Student: The target is a MarR family transcriptional regulator from Alphaproteobacteria.

Target sequence: MHMLGRLRAKHFYTPVMADRAMDVMLSLFVGELQSSPVSDTALAVGNMLSPEEATAVIDRLVQAGLVAVSGEEPERRTVGLTPLGSARMRSYVSDYPDV

Starting nanobody, numbered sequentially: QVQLQESGGGLVQPGGSLRLSCAASGRISSKSLMSWFRQAPGKEREFVAVAGRGGADTFYADSVQGRFTVSRDDAKNTVYLQMNSLKPEDTAVYYCAIFNGRSVFDPPDYWGQGTQVTVSA

Predicted complex (target, then binder):
Amino acid sequence: MHMLGRLRAKHFYTPVMADRAMDVMLSLFVGELQSSPVSDTALAVGNMLSPEEATAVIDRLVQAGLVAVSGEEPERRTVGLTPLGSARMRSYVSDYPDV
Amino acid sequence: QVQLQESGGGLVQPGGSLRLSCAASGRISSKSLMSWFRQAPGKEREFVAVAGRGGADTFYADSVQGRFTVSRDDAKNTVYLQMNSLKPEDTAVYYCAIFNGRSVFDPPDYWGQGTQVTVSA
């Protein structure tokens, strides 16, 4: 049981990446609850990430099946939770109510 | 250790219906998510549907929304997938999977062996 948690899926193998990924997921969860689309630019600014850092986090979350990017226009892409991402976040917040 | 047993796959014509089930043996978390994934030949495994206990947190992939219904019987630790209006592109091996851990980022803790669904004229 320990091995997958310690190795993690290759998407999130460092503590810094995991912290950034959770911050992005929380931002997207809030956006979902408010029915407010969230752009990749807004995610970067709101989480104090460079464009490169935000892209890296979002790409990892897409690879994990938790996040989807929609829209074909540059700099106007929206980012949202996938159905799996929504389910995982709802389960997560019920275990950690102050998040 | 949890073991998952899928059943209900088969051959069906386009527009037809199938009901998959997956029973979990062993103890699963009160916060578990029971889910369905599928894998078509030559493609990556993809998410289909997920249900939490009591039917909470029920979500579907866009490609199946409105056609598939996931449900679970928590007393039996069993998840079901009712598949209606089946299309040839639904042809795949369907896998049951459980998210039993606490990390949002961890993959499913348990996988079943899969059941073949074939939609063909």
């Amino acid at each position: 049981m320990h091995m997958l948690g310690r190795l993690r899926a290759k998407h999130f193998y460092t503590p810094v990446m995991a912290d950034r990924a959770m911050d992005v997921m929380l931002s997207l969860f809030v956006g979902e609850l408010q029915s407010s689309p969230v752009s990749d630019t807004a995610l970067a600014v709101g989480n104090m990430l460079s464009p490169e850092e935000a892209t890296a986090v979002i790409d990892r979350l897409v690879q994990a099946g938790l996040v989807a990017v929609s829209g074909e226009e540059p700099e106007r892409r929206t980012v949202g939770l996938t159905p799996l991402g929504s389910a995982r976040m709802r389960s997560y917040v019920s275990d950690y109510p102050d998040v | 250790q949890v073991q998952l047993q899928e059943s209900g796959g088969g051959l069906v014509q386009p527009g037809g219906s199938l009901r998959l089930s997956c029973a979990a043996s062993g103890r699963i978390s009160s916060k578990s998510l029971m889910s369905w994934f599928r894998q078509a030949p030559g493609k990556e495994r993809e998410f289909v549907a997920v249900a939490g206990r009591g039917g909470a947190d029920t979500f579907y992939a866009d490609s199946v929304q409105g056609r598939f219904t996931v449900s679970r019987d928590d007393a039996k630790n069993t998840v079901y997938l009712q598949m209606n209006s089946l299309k040839p592109e639904d042809t795949a091996v369907y896998y049951c999977a459980i998210f039993n851990g606490r990390s949002v980022f961890d993959p499913p803790d348990y996988w079943g062996q899969g059941t073949q669904v074939t939609v063909s004229a």

Tutor: All structures here, and all verdicts on whether binding rises, falls or holds, are computed rather than measured.

Student: What does Val50Phe/Asp57Val/Phe105His do to the nanobody?

Tutor: Val50 in CDR2 grazes the target's Ala87, and Asp57 rests against its Arg90. Phe105 in CDR3 sits among target Phe12, Ala21, Met22, Met25, Leu61 and Leu66. The mutant is predicted to destabilize the complex, and no reliable pose emerges. Polar histidine may suit that greasy patch poorly, but the mutations' effects cannot be separated here.

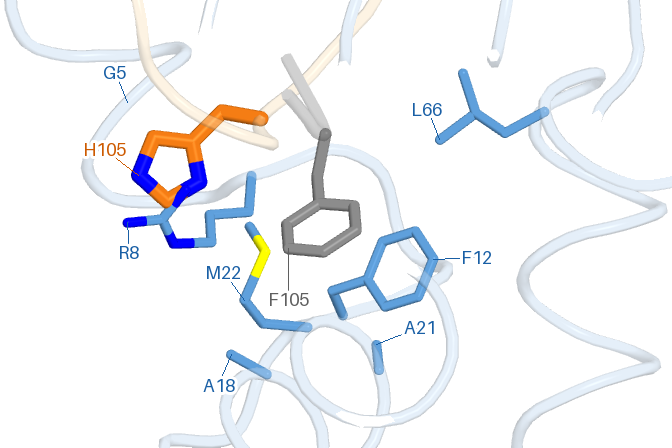
Phe105His, overlaid on the earlier pose near Phe12, Ala21, Met22 and Leu66, with the old side chain gray, the new orange and target residues blue. The close-ups each come from a single predicted structure, whose polar contacts are dashed; only those that persist from model to model count as bonds in the text.

Student: What about Leu33Tyr, in CDR1?

Tutor: Leu33 lies against the target helix at Ala87, Arg88 and Ser91. Tyrosine is predicted to be harmful. Its placement is uncertain, though the ring may be too bulky so near the helix.

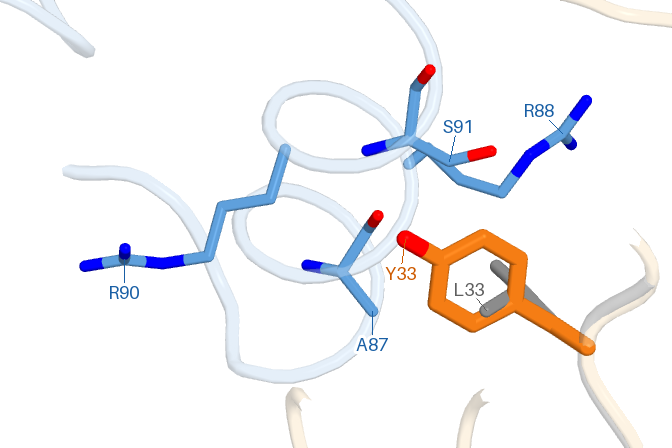
Leu33Tyr, overlaid on the earlier pose beside Ala87, Arg88 and Ser91.

Student: And Leu33Val/Phe99Leu/Tyr110Glu?

Tutor: Leu33 has those same partners. In CDR3, Phe99 meets target Leu84 and Arg88, while Tyr110 makes no lasting contact. This combination is predicted to destabilize the complex. Without a dependable pose, contacts cannot explain why.

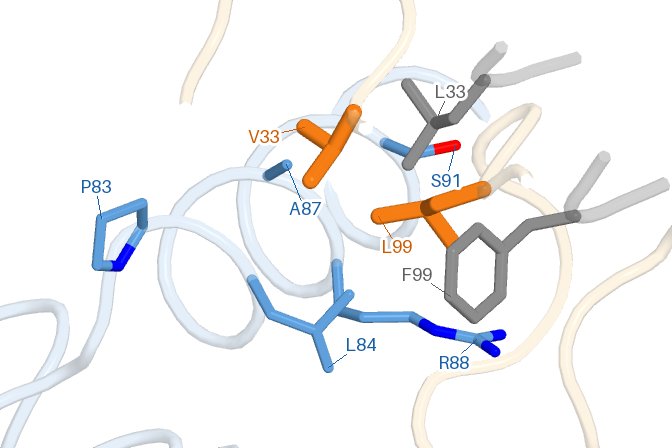
Phe99Leu and Leu33Val with target Leu84, Ala87, Arg88 and Ser91.

Student: How does Val50Phe fare alone?

Tutor: The valine only brushes target Ala87. Phenylalanine is predicted to be harmful, again with no trustworthy pose. There may be too little room for a ring, and this mutation could be enough to account for the first mutant's result.

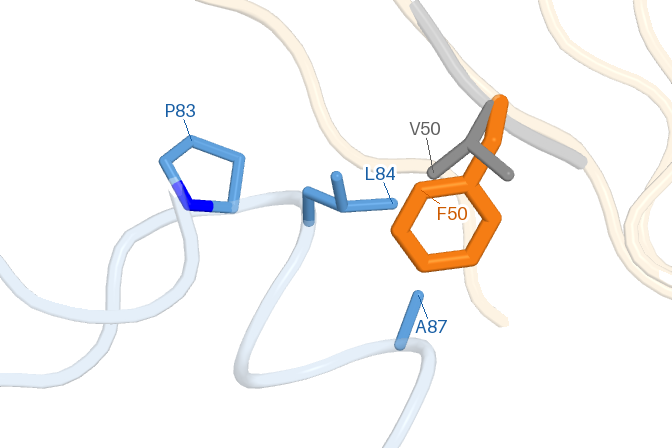
Val50Phe, overlaid on the earlier pose near Pro83, Leu84 and Ala87.

Student: What happens with Asp57Asn?

Tutor: Asp57 leans on target Arg90. The swap is predicted to stabilize the complex greatly, and this mutant becomes the incumbent. Asn57 only skims Ala87, Arg90 and Ser91, so contacts don't explain the gain. Perhaps a neutral amide is easier to shield from water, or avoids repulsion from the target's Asp98.

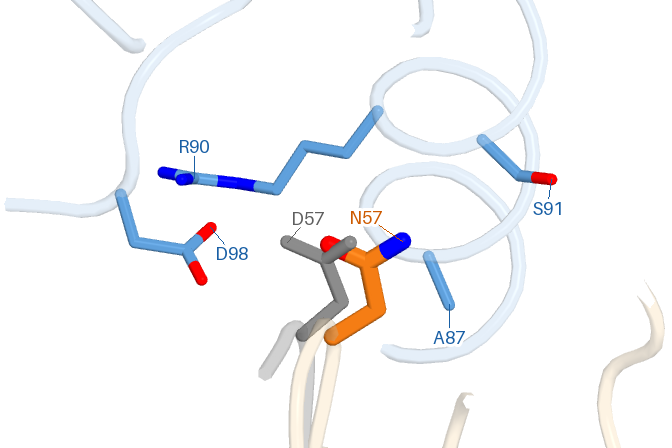
Asp57Asn with target Ala87, Arg90, Ser91 and Asp98.

Student: With Asn57 in place, what about Phe59Ile?

Tutor: This CDR2 ring covers target Pro83, Ser86, Ala87 and Arg90. Replacing it is predicted to be harmful. Isoleucine misses Ser86, and the binder's Leu33 loses Ala87 and Arg88, although its Phe37 gains Leu84. A flat ring probably covers this helix face better than a branched chain.

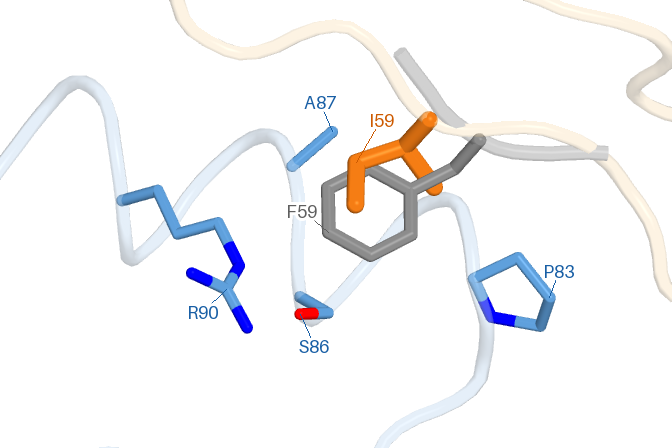
Phe59Ile with target Pro83, Ser86, Ala87 and Arg90.

Student: And Phe99Trp?

Tutor: Phe99 touches target Leu84 and Arg88. Tryptophan is predicted to be harmless, but no better, so Phe99 stays. It trades Leu84 for Ser91, and the binder's Arg27 and Ser30 form hydrogen bonds to the backbone of the target's tail. Meanwhile binder Ser103 and Val104 lose contacts with Arg88, so gains and losses may cancel.

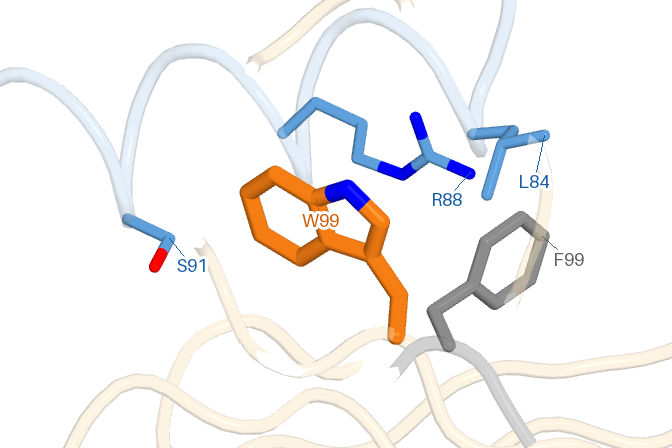
Phe99Trp with target Leu84, Arg88 and Ser91.

Student: What does Phe105Trp do?

Tutor: Phe105 occupies the hydrophobic patch around target Met22, Met25, Leu61 and Leu66. Tryptophan is predicted to destabilize the complex. It reaches only Ala18 and Met22, which suggests that the larger ring cannot settle in.

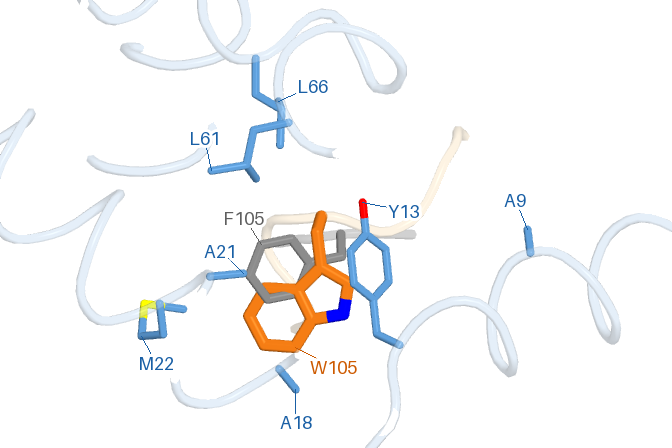
Phe105Trp with target Ala18, Ala21, Met22, Leu61 and Leu66.

Student: And Phe105Leu?

Tutor: It replaces the same ring in the same patch. Leucine is predicted to be helpful and joins Asn57 in the incumbent. It nestles against target Tyr13, Ala18, Ala21 and Met22, giving up Phe12, Met25, Leu61 and Leu66. A snug fit seems to matter more here than reach.

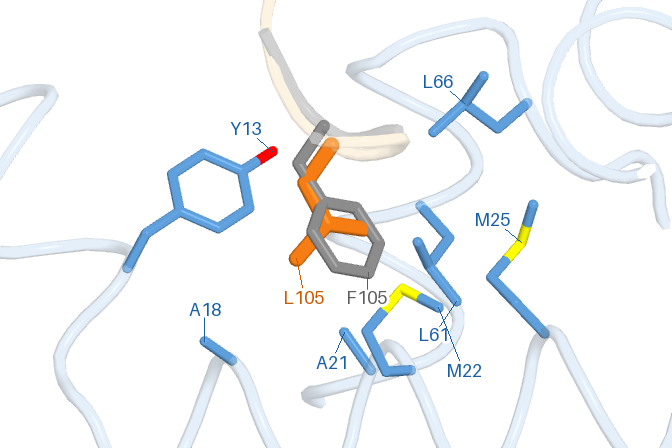
Phe105Leu with target Tyr13, Ala18, Ala21 and Met22.

Student: What about Phe99Trp/Ser103Tyr/Leu105Ile?

Tutor: Phe99 contacts target Leu84 and Arg88, Ser103 has a backbone-mediated hydrogen bond with Arg88, and Leu105 sits as just described. The set is predicted to be neutral, leaving the incumbent unchanged. The pose shifts: Trp99 meets Arg88 and Ser91, Tyr103 hydrogen-bonds to the backbone of Gly5 and Arg6, and Ile105 touches Ala18, Ala21 and Leu66. Binder Val104 no longer lies against Arg88, so the new contacts may merely replace old ones.

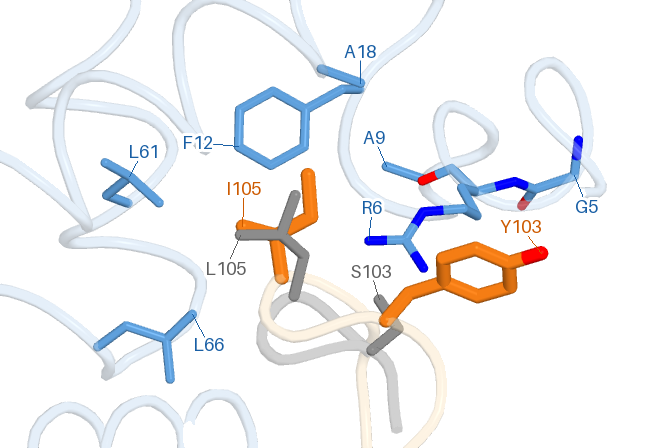
Leu105Ile and Ser103Tyr with target Gly5, Arg6, Ala18 and Leu66.

Student: How does Leu105Tyr fare?

Tutor: Leu105 fits against target Tyr13, Ala18, Ala21 and Met22. Tyrosine is predicted to destabilize the complex severely. It contacts Phe12, Ala21 and Met22 and hydrogen-bonds to the backbone of Ala18, but binder Val104 loses its packing with Arg88. That bond probably cannot repay the cost of fitting a bulky, polar-tipped ring into a greasy site.

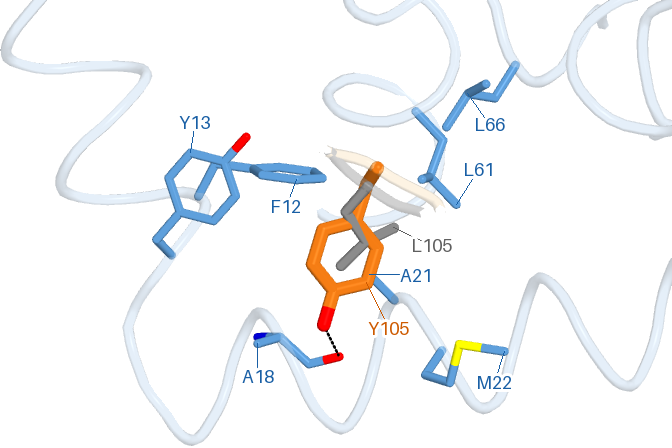
Leu105Tyr with target Phe12, Ala18, Ala21 and Met22.

Student: And Arg102Pro, also in CDR3?

Tutor: Arg102 has only glancing contact with target Tyr92 and Asp95. Proline is predicted to be harmless, with no gain, and is not kept. It still brushes Tyr92, and the arginine probably had little to lose.

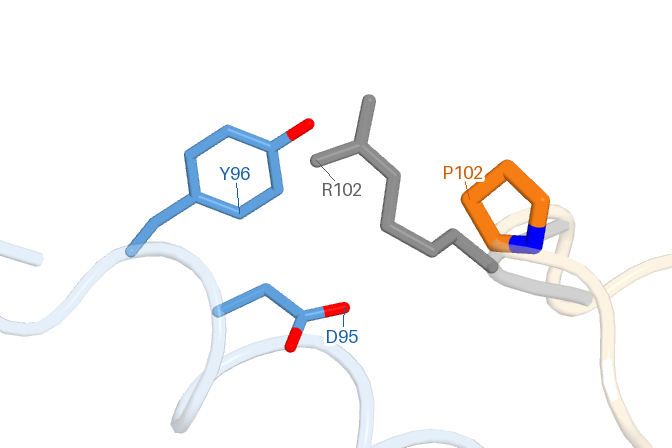
Arg102Pro with target Asp95 and Tyr96.

Student: What does Gly52Leu do?

Tutor: Gly52, in CDR2, has no persistent contact with the target. Leucine is predicted to stabilize the complex, and the incumbent takes it on. The new side chain lies against target Ala87, Arg90 and Ser91, apparently filling space that glycine left empty.

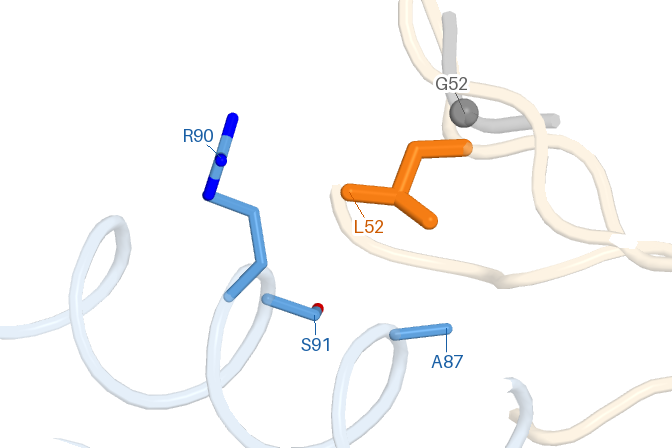
Gly52Leu with target Ala87, Arg90 and Ser91.

Student: What about Arg102Pro on this background?

Tutor: Arg102 now forms a hydrogen bond with target Tyr96. The mutation is again predicted to be neutral, so arginine stays. Proline loses that bond and just grazes Tyr92, suggesting that the bond is worth little.

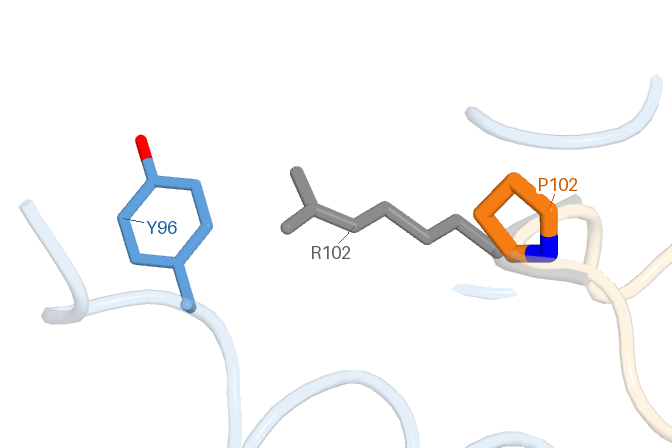
Arg102Pro beside target Tyr96.

Student: And Arg102Lys?

Tutor: The same bond to target Tyr96 is at stake. Lysine is predicted to leave stability about unchanged and is not adopted. It keeps the charge but only skims Tyr92, and since proline does as well, charge seems unimportant here.

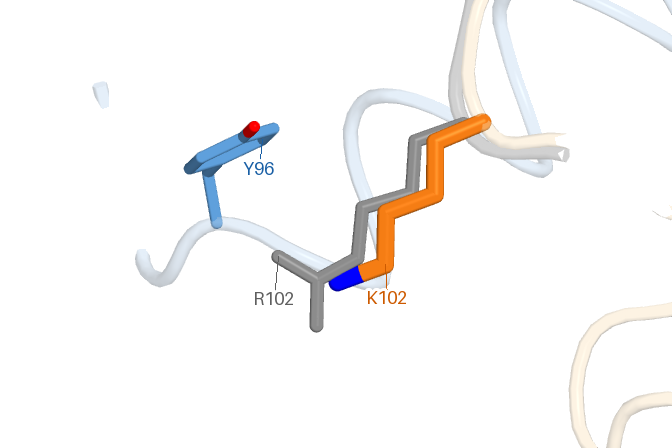
Arg102Lys beside target Tyr96.

Student: What happens with Leu52Val?

Tutor: Leu52 spans target Ala87, Arg90 and Ser91. Valine is predicted to be harmful. It retains only a faint touch on Ala87, so it is probably too short to bridge the gap.

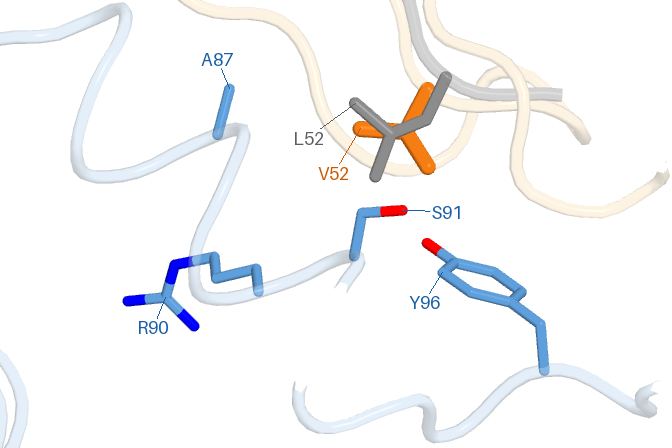
Leu52Val with target Ala87, Arg90 and Ser91.

Student: And Arg102Tyr?

Tutor: This also replaces the arginine bonded to target Tyr96. Tyrosine is predicted to be harmless without helping, and the incumbent stands. It makes only marginal contact with Tyr92, as expected of a tolerant position at the interface's edge.

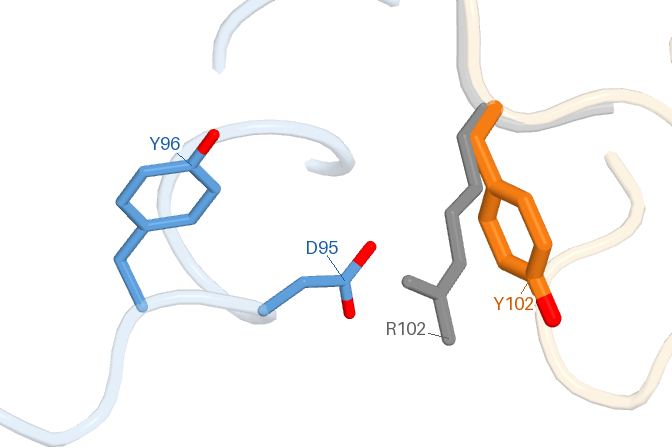
Arg102Tyr with target Asp95 and Tyr96.

Student: What about Arg53Tyr/Phe59Tyr/Phe99Leu?

Tutor: Arg53, in CDR2, has no steady target partner. Phe59 covers target Pro83, Ser86, Ala87 and Arg90, and Phe99 meets Leu84 and Arg88. Together the mutations are predicted to stabilize the complex, and all are kept. Tyr53 stays clear of the target, Tyr59 lets go of Arg90, and Leu99 keeps only Arg88. The binder's Phe37 picks up Leu84, while its Asn100 and Gly101 gain backbone-mediated hydrogen bonds with Arg88 and Ser91, respectively. CDR3 may be seating more closely, but no single mutation can take the credit.

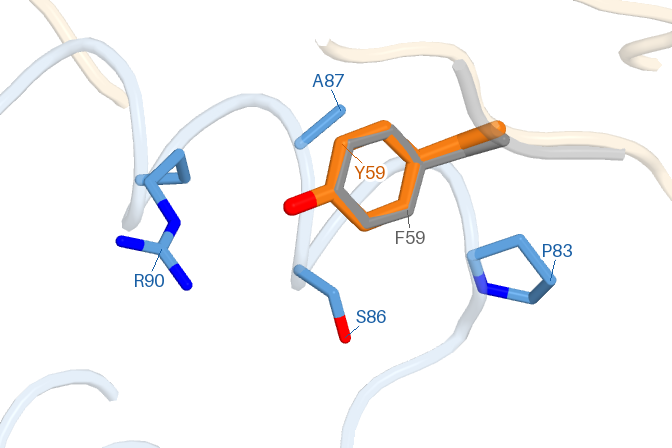
Phe59Tyr with target Pro83, Ser86, Ala87 and Arg90.

Student: Which design comes out best overall?

Tutor: That last mutant, which carries Gly52Leu/Arg53Tyr/Asp57Asn/Phe59Tyr/Phe99Leu/Phe105Leu. It is predicted to form a far more stable complex than the starting nanobody, and its interface is modelled with confidence.

Its sequence is: QVQLQESGGGLVQPGGSLRLSCAASGRISSKSLMSWFRQAPGKEREFVAVALYGGANTYYADSVQGRFTVSRDDAKNTVYLQMNSLKPEDTAVYYCAILNGRSVLDPPDYWGQGTQVTVSA

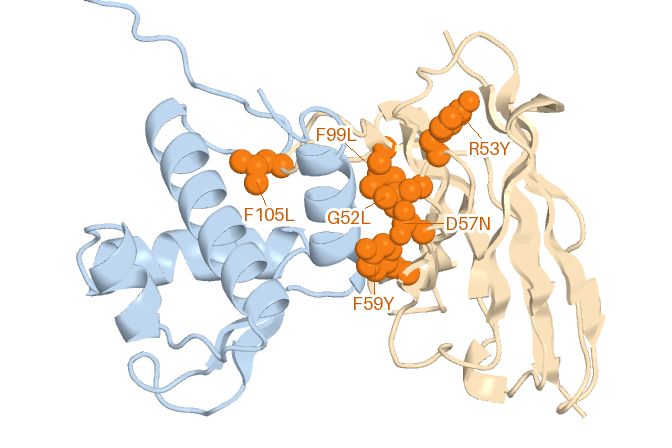
The whole final complex, with the target pale blue, the binder pale orange and side chains that differ from the start as orange spheres.

Student: So what does this target want from a binder?

Tutor: The predictions favor close coverage of the target helix from Pro83 to Tyr92. Binder Phe37 and Phe47 cover its Leu84 end, an aromatic ring at 59 lies over Pro83, Ser86 and Ala87, and leucines at 33 and 52 meet Ala87 and Ser91. At 57, neutral asparagine is strongly preferred to aspartate.

Target Arg88 anchors CDR3 through backbone-mediated hydrogen bonds with binder Asn100, Ser103 and Asp106, and also contacts Leu99 and Val104. The hydrophobic patch around target Met22 takes compact aliphatic side chains, Val104 and Leu105. Binder position 102 accepts every replacement tried.

The predictions disfavor rings at binder positions 33 and 50, a side chain as short as valine at 52, isoleucine at 59, and tryptophan or especially tyrosine at 105.